# Designing an antibody Fv against gas vesicle protein F

The target is gas vesicle protein F (gvpF) from Haloferax mediterranei: MSDNLYTYGVIEQEDIELEIDGVAGAERVYTVDYRTLSAVVSDIDTTDPERTDEDVQVHNTVLQHVLEYDGGRTVVPMSFGMAFKNGRTLKGVMRGARRALRSALNDIEGTVELGVKIITSSEGGVSHDAIRADIGDRLSELSINETENDLFSDRLVVNKSYLVARDRRDDFDAAIDTIEEEYGDELTVQYTGPWAPYNFVDIHIGADQQRGR

The starting Fv, numbered sequentially along each chain: VH: EVQLVESGGGLVKPGGSLRLSCAASGFTFSKYAMSWVRQTPEKRLEWVATISSGGSYTYFPDSVQGRFTISRDNAKNSLYLQMNSLRAEDTAVYYCARQTYYDFWSDYRAFDIWGQGTTVTVSS VL: DIVMTQTPLSLSVTPGQPASISCKSSQRLYHNYGENYLNWYLQKPGQSPQLLIYYVSKRFSGVPDRFSGSGSGTDFTLKISRVEAEDVGVYYCMQGIHRPYTFGGGTKVEIK

Structure prediction before any mutation:
């Protein structure tokens, strides 16, 4: 048995243990504490896990489950593949990043990320600027922050991630439903989430550079 | 069968202008975002510009923003790069590149088809 | 701007032996829930670049299975299990996540 730990994300200190599928066939997700923080982890047999589509999906499913479990919490998500030799190494990395992790938790406190992509059903005849302004104003008013992804097709009028307070989620959901009803078959909406606010934190944990490959 | 052919490169003095063209064939041009990528004499690759499939959205790095304009004519299967206020650092081979884009919900942000390139030299 | 740092700058490989090229980004490349626009290109002598690997690990059409990509976060690797004469050229990684989209400095692979 190895002492290696695969890390999904960081939360406010809390004891969690879940019997759910984890990366690399793990069957248990639990927490390792460092002062006021907890790392969400699984046991793993390597410090260099293979990146597969299946395990990337498992990583994200674990984060989503932790985000919503038992009334929900704030989660700072980690990139896929952050594994450490043991708990002492992990805690050392958390110590080095403590201020950054605390700042990230404070910045996204009580929030989730929601993804919205919207395409028009026709290639012309509908003003993209007018649709983008209408929808953008309505959704931005319900969010704390947003990021915009590049638009590579002229039929793609919205490609955004939104940072939304948990107590505004129902309003945001209702706005999406209203948009779909008002525009009917003129638009197709892809609405995803809730996610840990992946696009609204930028945390690099330095121990990755010294980890065995 | 799928082909991109650049033209319009040449020698130009600093502060001058040049217009590059790219003729596309063998695929439905209007379905793809298109880009210009340049390769410096030191062999570094640099992204220069991207234009959406219908032309409504354009993107540039800060190094060329305000000096370069990208456009397309889907009826002619043609992509263009207008380069103004040229500097010595703009000296490069300029490639026309097709961005891989399978549908509206997914893209790979990869350049799967490249032309042979056209050389731009900015020198006094 | 995200700086993409490749190592080594060049390598000379005996035919049939493996090769490994590292690409490190100056900041975390986002997963975006399964989306990671880390790509690899090969420029053979006298040719234009050609797409080799996209989404970190997916081989582009027609690319032999001796090429594989891996990595996450800031650290990415291209491996060639058995180098052949046709693999000679300069290999570039590229991130397409954050504008400006940026390439690594290149790794020249030669046969010795």
């Amino acid at each position: 048995m190895s002492d290696n730990l695969y890390t999904y994300g960081v939360i406010e200190q809390e004891d969690i243990e879940l019997e759910i599928d984890g990366v690399a066939g793990a069957e248990r997700v639990y927490t390792v504490d460092y002062r006021t923080l907890s790392a969400v982890v699984s046991d793993i047999d390597t410090t260099d896990p293979e990146r597969t589509d299946e395990d990337v999906q498992v990583h994200n499913t674990v984060l989503q489950h932790v985000l919503e479990y038992d009334g929900g919490r704030t989660v700072v998500p980690m990139s896929f593949g952050m594994a450490f030799k043991n708990g002492r190494t992990l805690k050392g990395v958390m110590r080095g990043a403590r201020r950054a992790l605390r700042s990230a938790l404070n910045d996204i406190e009580g929030t989730v990320e929601l993804g919205v992509k919207i395409i028009t059903s026709s290639e012309g005849g509908v003003s993209h600027d007018a649709i983008r302004a209408d929808i953008g104003d309505r959704l931005s008013e319900l969010s704390i922050n947003e990021t915009e992804n590049d638009l590579f097709s002229d039929r793609l009028v919205v490609n955004k991630s939104y940072l939304v307070a948990r107590d505004r989620r129902d309003d945001f959901d209702a706005a999406i439903d209203t948009i779909e009803e008002e525009y009917g078959d003129e638009l197709t909406v892809q609405y995803t989430g809730p996610w840990a606010p992946y696009n609204f934190v930028d945390i690099h944990i330095g121990a990755d550079q010294q980890r065995g490959r | 069968e799928v082909q991109l052919v650049e033209s319009g490169g040449g020698l130009v003095k600093p502060g001058g202008s040049l217009r590059l063209s790219c003729a596309a064939s063998g695929f439905t041009f209007s379905k793809y975002a298109m880009s210009w990528v340049r390769q410096t004499p030191e062999k570094r690759l640099e992204w220069v510009a991207t234009i959406s499939s219908g032309g409504s959205y354009t993107y540039f790095p800060d190094s060329v923003q305000g000096r370069f304009t990208i456009s397309r004519d889907n009826a002619k299967n043609s992509l263009y790069l207008q380069m103004n206020s040229l500097r010595a650092e703009d000296t490069a081979v300029y490639y026309c590149a097709r961005q891989t884009y399978y549908d509206f919900w997914s893209d790979y942000r990869a350049f799967d088809i490249w032309g042979q390139g056209t050389t731009v030299t900015v020198s006094s | 701007d995200i700086v993409m740092t490749q190592t080594p700058l060049s390598l000379s490989v005996t035919p049939g032996q493996p090769a490994s090229i590292s690409c490190k980004s100056s900041q975390r490349l986002y997963h975006n829930y399964g989306e990671n626009y880390l790509n690899w290109y090969l420029q053979k002598p006298g040719q234009s670049p050609q797409l080799l690997i996209y989404y970190v690990s997916k081989r582009f059409s027609g690319v032999p299975d001796r090429f594989s990509g891996s990595g996450s976060g800031t650290d990415f690797t291209l491996k060639i299990s058995r180098v052949e004469a046709e693999d000679v050229g300069v290999y570039y990684c590229m991130q397409g996540i954050h504008r400006p989209y940026t390439f690594g400095g290149g790794t020249k692979v030669e046969i010795k």

All structures and binding outcomes here are computed predictions, not measurements.

## Mutant 1

Light-chain Arg28 hydrogen-bonds to target Ser79 and Val201, while light-chain Asn36 grazes target Arg51. How do Arg28His and Asn36Asp affect binding?

Predicted binding is unchanged, so the starting design remains the reference, the best so far on which each mutant is built. Asp36 gains a salt bridge to Arg51, perhaps offsetting the lost Arg28 bonds.

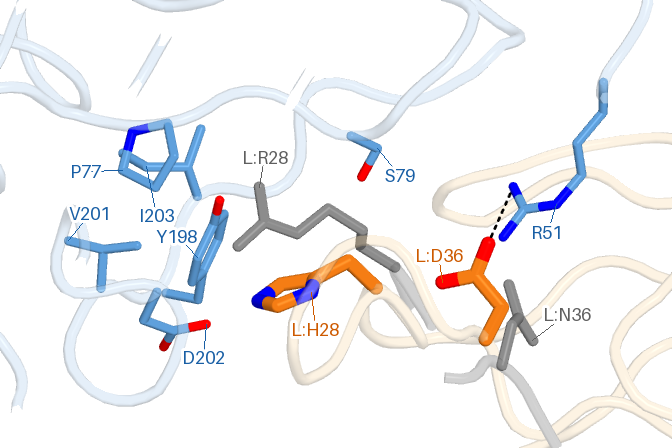
Light-chain Arg28His and Asn36Asp near target Arg51, Ser79 and Val201, with old side chains gray, new ones orange and target residues blue. The close-ups each come from a single predicted structure, whose polar contacts are dashed; the discussion ignores those that don't recur across predictions.

## Mutant 2

Light-chain Gly34 brushes target Arg51, Val56 and Asn60; light-chain Phe60 makes no lasting contact. Do Gly34Asn and Phe60Ala tighten or loosen binding?

Seemingly neither, in the prediction. Asn34 hydrogen-bonds to target Asn60, but heavy-chain Tyr57 loses target Arg132, possibly cancelling the gain.

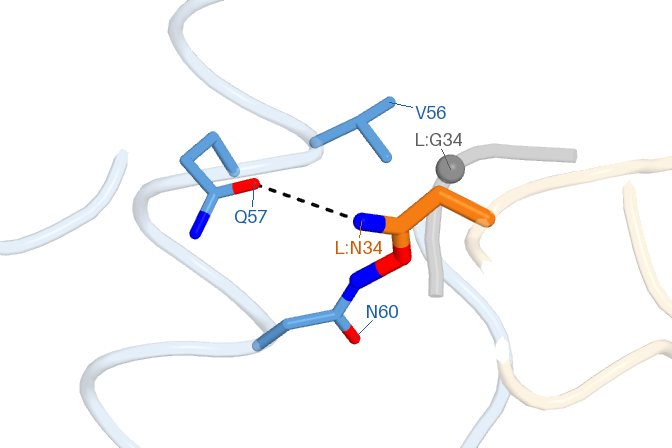
Light-chain Gly34Asn beside target Val56, Gln57 and Asn60.

## Mutant 3

Light-chain Tyr30 rests against target Tyr198. Is binding lost with Tyr30Trp?

No, it is predicted to be preserved. The larger ring also covers target Pro77, Met78 and Ser79, but contacts lost elsewhere may offset this.

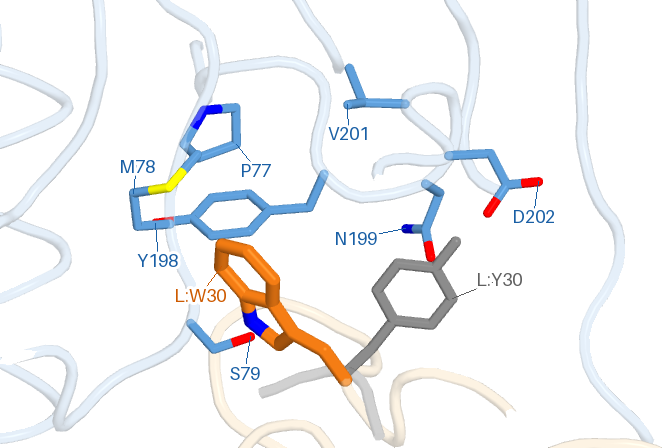
Light-chain Tyr30Trp with target Pro77, Met78, Ser79 and Tyr198.

## Mutant 4

Does light-chain Tyr30Trp, beside target Tyr198, damage binding when paired with light-chain Ile97Thr, at a position without stable contact?

It doesn't; predicted binding improves slightly, making this the reference. Trp30 packs as in mutant 3, so Thr97 appears to tip the balance. Its effect is probably indirect, since it too stays off the target.

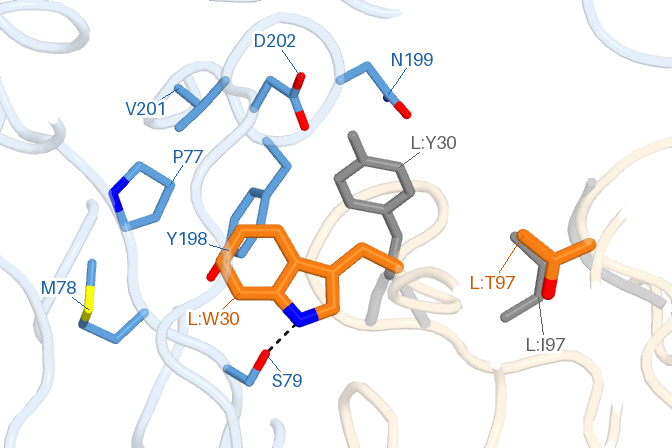
Light-chain Tyr30Trp and Ile97Thr, with target Pro77, Ser79 and Tyr198.

## Mutant 5

Heavy-chain Thr50 and Ser53 contact target Phe152. Light-chain Trp30 covers the target's Tyr198 patch, and light-chain Asn32 hydrogen-bonds to target Asn199. Would Thr50Met, Ser53Gln, Trp30Gln and Asn32Tyr disrupt binding?

Yes, predicted binding is severely disrupted. The complex is too uncertain to assign contacts. Bulkier residues may crowd Phe152, but no single replacement can be blamed.

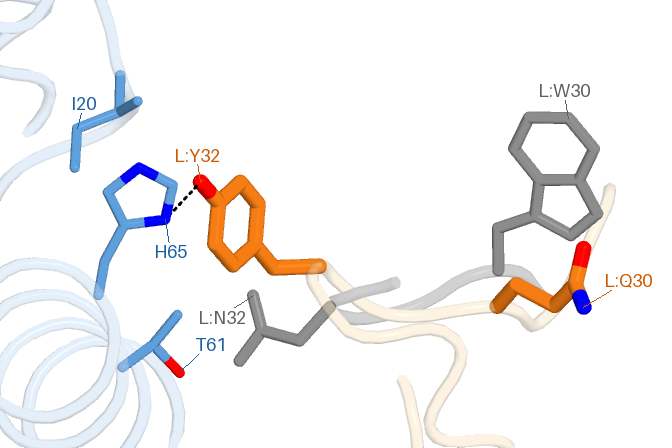
Light-chain Asn32Tyr and Trp30Gln with target Ile20, Thr61 and His65, the reference overlaid on the mutant's pose.

## Mutant 6

Heavy-chain Ser52 and Arg109 flank target Phe152, with Ser52 also hydrogen-bonding to target Asp154. Heavy-chain Phe104 and Trp105 cover a target surface including Ile119, Leu156 and Gln190. Do Ser52Arg, Phe104Asn, Trp105Thr and Arg109Leu give tighter binding than the reference?

No; modelled binding is far weaker, and the binder cannot be placed reliably. Crowding at position 52 and the loss of two aromatic rings are both plausible causes.

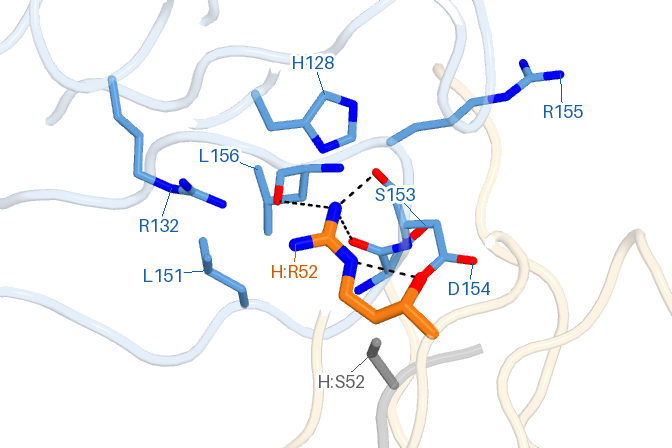
Heavy-chain Ser52Arg near target Ser153, Asp154 and Arg155.

## Mutant 7

Heavy-chain Gln99 meets target Phe152 and light-chain Trp30 covers the target's Tyr198 patch; heavy-chain Ile113 and light-chain Tyr55 lack stable contacts. What follows from Gln99His, Trp30Tyr, Ile113Val and Tyr55His?

Predicted binding improves slightly, and all four carry forward. His99 may offer Phe152 a favorable ring contact, though its contribution is not isolated. The restored Tyr30 lies against target Tyr198 and Asn199, so tryptophan seems dispensable.

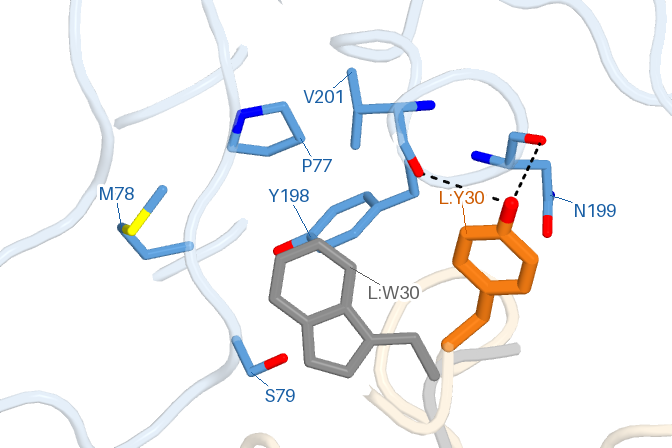
Light-chain Trp30Tyr with target Ser79, Tyr198 and Asn199.

## Mutant 8

Heavy-chain Tyr108 grazes target Phe152, while light-chain His55 and Phe60 lack lasting contacts. Do Tyr108His, His55Tyr and Phe60Ala tighten or loosen binding?

Neither, by the look of the prediction. His108 settles against Phe152, perhaps adding little because that ring is already well surrounded.

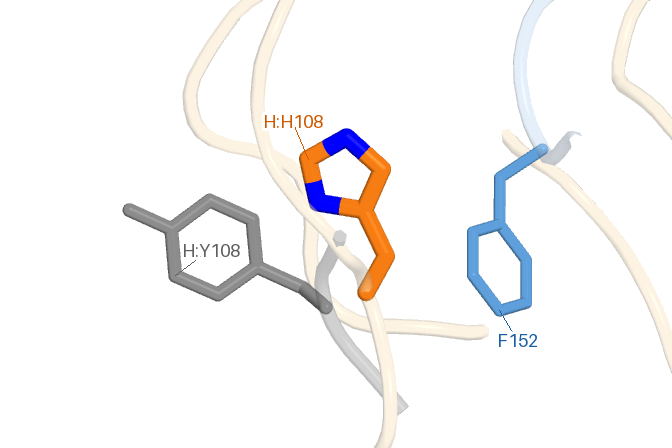
Heavy-chain Tyr108His beside target Phe152.

## Mutant 9

Heavy-chain Tyr57 lies against target Leu151 and Asp154, and heavy-chain Phe104 against target Arg155. Is binding lost with Tyr57Met and Phe104Leu?

No, computed binding holds. Met57 keeps Leu151, while Leu104 keeps Arg155 and adds target Ile119. Hydrophobic bulk seems sufficient here without a ring.

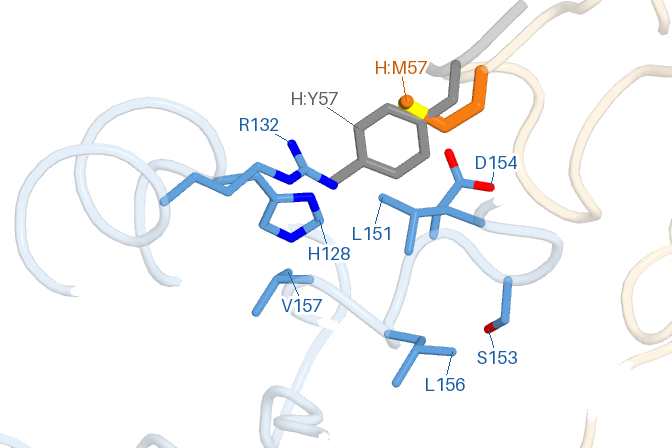
Heavy-chain Tyr57Met near target Leu151, Asp154 and Leu156.

## Mutant 10

Heavy-chain Tyr108 skims target Phe152. Does Tyr108His alone damage binding?

It doesn't; predicted binding is stable. His108 again meets Phe152, but heavy-chain Thr50 loses it, suggesting an even trade.

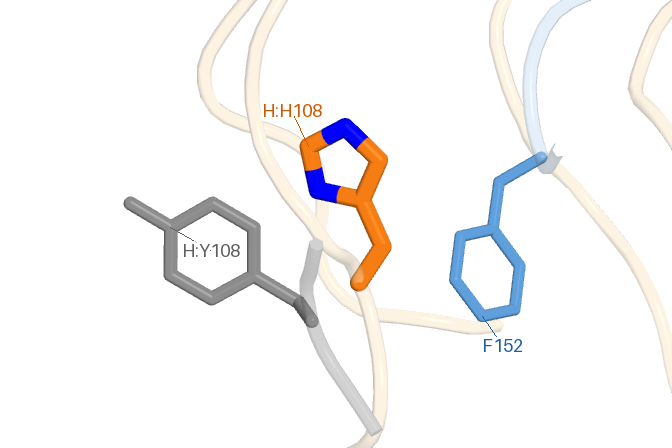
Heavy-chain Tyr108His with target Phe152.

## Mutant 11

The light-chain Gly34 backbone hydrogen-bonds to target Arg51, and heavy-chain Tyr108 grazes target Phe152; heavy-chain Ser35 and light-chain Phe60 lack stable contacts. Would Gly34Asn, Tyr108His, Ser35His and Phe60Ala disrupt binding?

No, they enhance predicted binding, and this becomes the reference. Asn34 keeps the Arg51 bond and adds hydrogen bonds to target His59, Asn60 and the Phe80 backbone, as suits an amide that both donates and accepts. His35 brushes Phe152, while His108 and Ala60 make no lasting contact. Only Ser35His is new, the others having been neutral earlier, so it or the combination may be responsible.

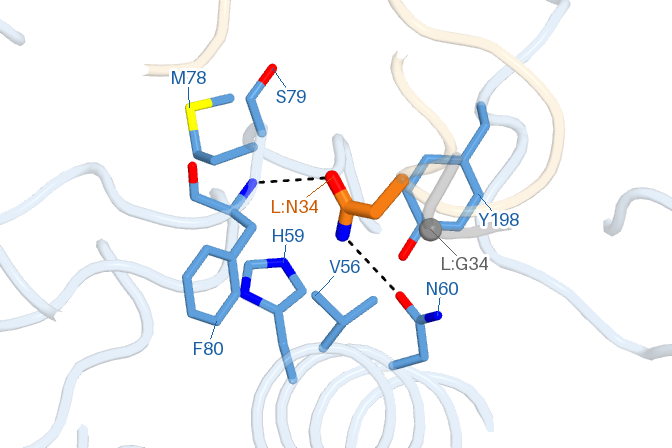
Light-chain Gly34Asn among target His59, Asn60, Ser79 and Phe80.

## Mutant 12

Light-chain Asn32 lightly touches target Asn149, Ser161 and Asn199. Does Asn32Ser bind more tightly than the reference?

No, modelled binding is essentially unchanged. Ser32 hydrogen-bonds to Asn199, but light-chain Tyr33 loses target Glu113, possibly balancing it.

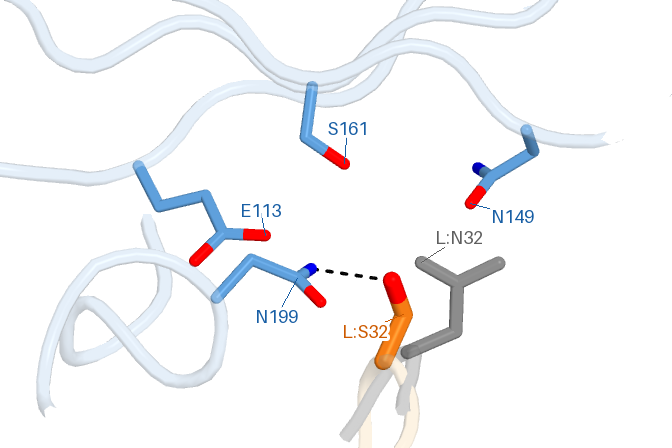
Light-chain Asn32Ser near target Glu113, Asn149 and Asn199.

## Mutant 13

Light-chain His55 just reaches target Arg51. What does His55Tyr do to binding?

Predicted binding stays level. Tyrosine also only grazes Arg51, so neither ring seems to contribute much.

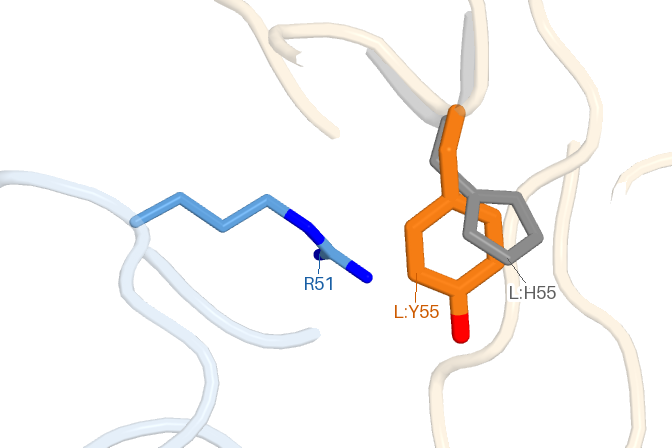
Light-chain His55Tyr beside target Arg51.

## Mutant 14

Light-chain Arg28 hydrogen-bonds to the target's Val201 backbone, and light-chain Asn36 brushes target Arg51. On this reference, do Arg28His and Asn36Asp tighten or loosen binding?

Again neither, as modelled. His28 switches to target His204, and Asp36 forms its salt bridge with Arg51. The cost of stripping water from those charges may cancel their attraction.

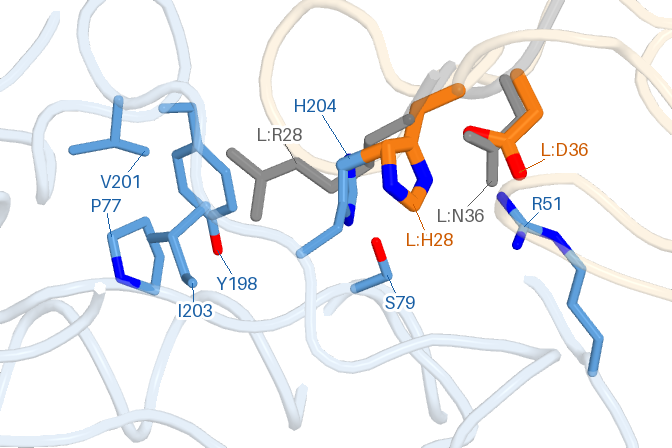
Light-chain Arg28His and Asn36Asp with target Arg51, Val201 and His204.

## Mutant 15

Light-chain Val56 sits against target Arg51. Is binding lost with Val56Trp?

No, it is expected to hold. Tryptophan leans on the same arginine, suggesting room for bulk but little reward.

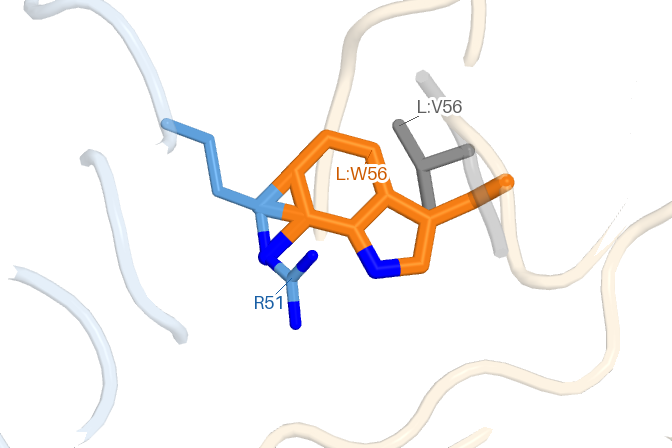
Light-chain Val56Trp beside target Arg51.

## Mutant 16

Heavy-chain Ser106 and light-chain Gly96 lack stable contacts, while light-chain Asn32 skims target Asn149, Ser161 and Asn199. Do Ser106Lys, Gly96Ala and Asn32Ser damage binding?

They don't; predicted binding improves slightly, and all three join the reference. Ser32 hydrogen-bonds to Asn199 but was neutral alone. Lys106 approaches target Asp53 and may add charge attraction, while Ala96, still off the target, may stiffen its loop.

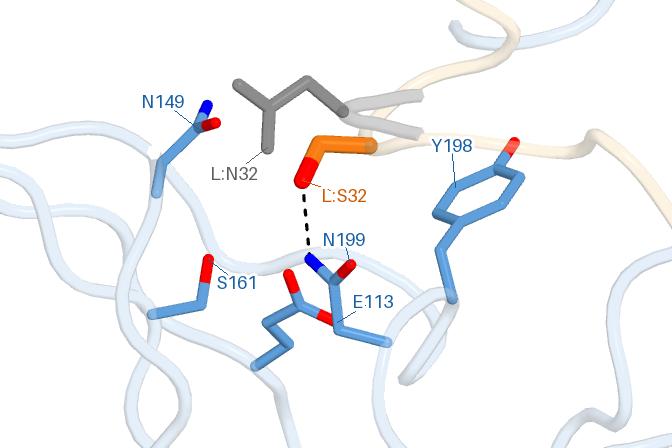
Light-chain Asn32Ser with target Asn149, Tyr198 and Asn199.

## Mutant 17

Light-chain Asn36 and His55 graze target Arg51; light-chain Ala96 has no lasting contact. Would Asn36Asp, His55Tyr and Ala96Gly disrupt binding?

Yes, predicted binding slips slightly, so the reference stands. Asp36 forms the Arg51 salt bridge and Tyr55 brushes target Asp53, while light-chain Arg28 loses its bond to target Tyr198. The first two replacements appeared in neutral mutants, making glycine's flexibility a plausible but unproven cause.

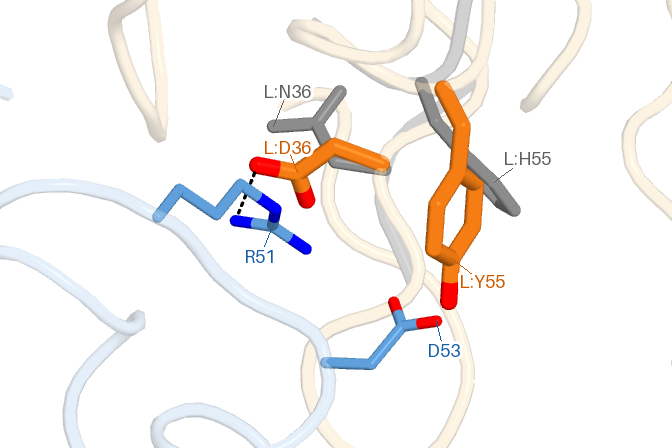
Light-chain Asn36Asp and His55Tyr near target Arg51 and Asp53.

## Mutant 18

Light-chain Tyr101 hydrogen-bonds to target Asp150. Does Tyr101Val bind more tightly than the reference?

No, computed binding is about the same. Valine loses the contact, and heavy-chain Arg109 loses its salt bridge to Asp150. The contacts do not explain this tolerance.

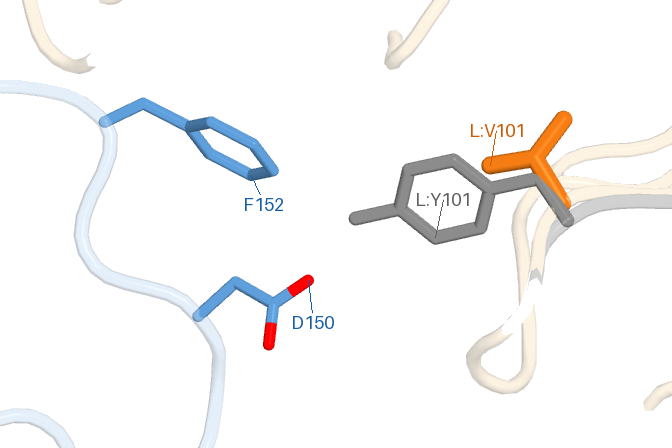
Light-chain Tyr101Val with target Asp150 and Phe152.

## The final design

Mutant 16 is the best overall, predicted to bind far better than the start: VH: EVQLVESGGGLVKPGGSLRLSCAASGFTFSKYAMHWVRQTPEKRLEWVATISSGGSYTYFPDSVQGRFTISRDNAKNSLYLQMNSLRAEDTAVYYCARHTYYDFWKDHRAFDVWGQGTTVTVSS VL: DIVMTQTPLSLSVTPGQPASISCKSSQRLYHSYNENYLNWYLQKPGQSPQLLIYHVSKRASGVPDRFSGSGSGTDFTLKISRVEAEDVGVYYCMQATHRPYTFGGGTKVEIK

It carries heavy-chain Ser35His, Gln99His, Ser106Lys, Tyr108His and Ile113Val, plus light-chain Asn32Ser, Gly34Asn, Tyr55His, Phe60Ala, Gly96Ala and Ile97Thr.

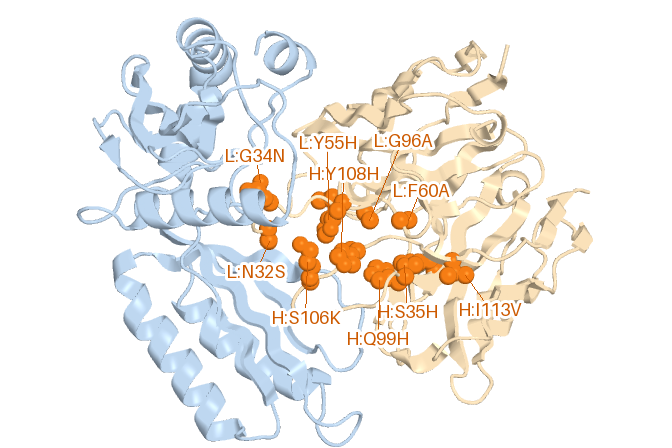
The final complex, with the target pale blue, the binder pale orange and changed side chains as orange spheres.

## What this target wants

The predictions favor a heavy-chain pocket around target Phe152, lined by small Ala33, Thr50 and Ser52 and larger His99, Tyr102 and Arg109. The serines and glycines at heavy-chain 52 to 56 hydrogen-bond to target Asp154, while heavy-chain 57 and 104 suit hydrophobic side chains. Heavy-chain Arg109 and light-chain Arg99 supply positive charge for target Asp150, as light-chain Lys58 does for target Asp53.

The favored light chain places aromatic Tyr30 and Tyr33 against target Tyr198 and Trp195. It uses compact polar residues at 32, for target Asn199, and at 34, for target His59, Asn60 and Phe80.

Every predicted gain comes from combined replacements, and extra bulk or negative charge beside target Arg51 brings no evident benefit. Above all, the predictions argue against combinations that enlarge the small residues around target Phe152 and Asp154 while swapping interface aromatics for polar side chains.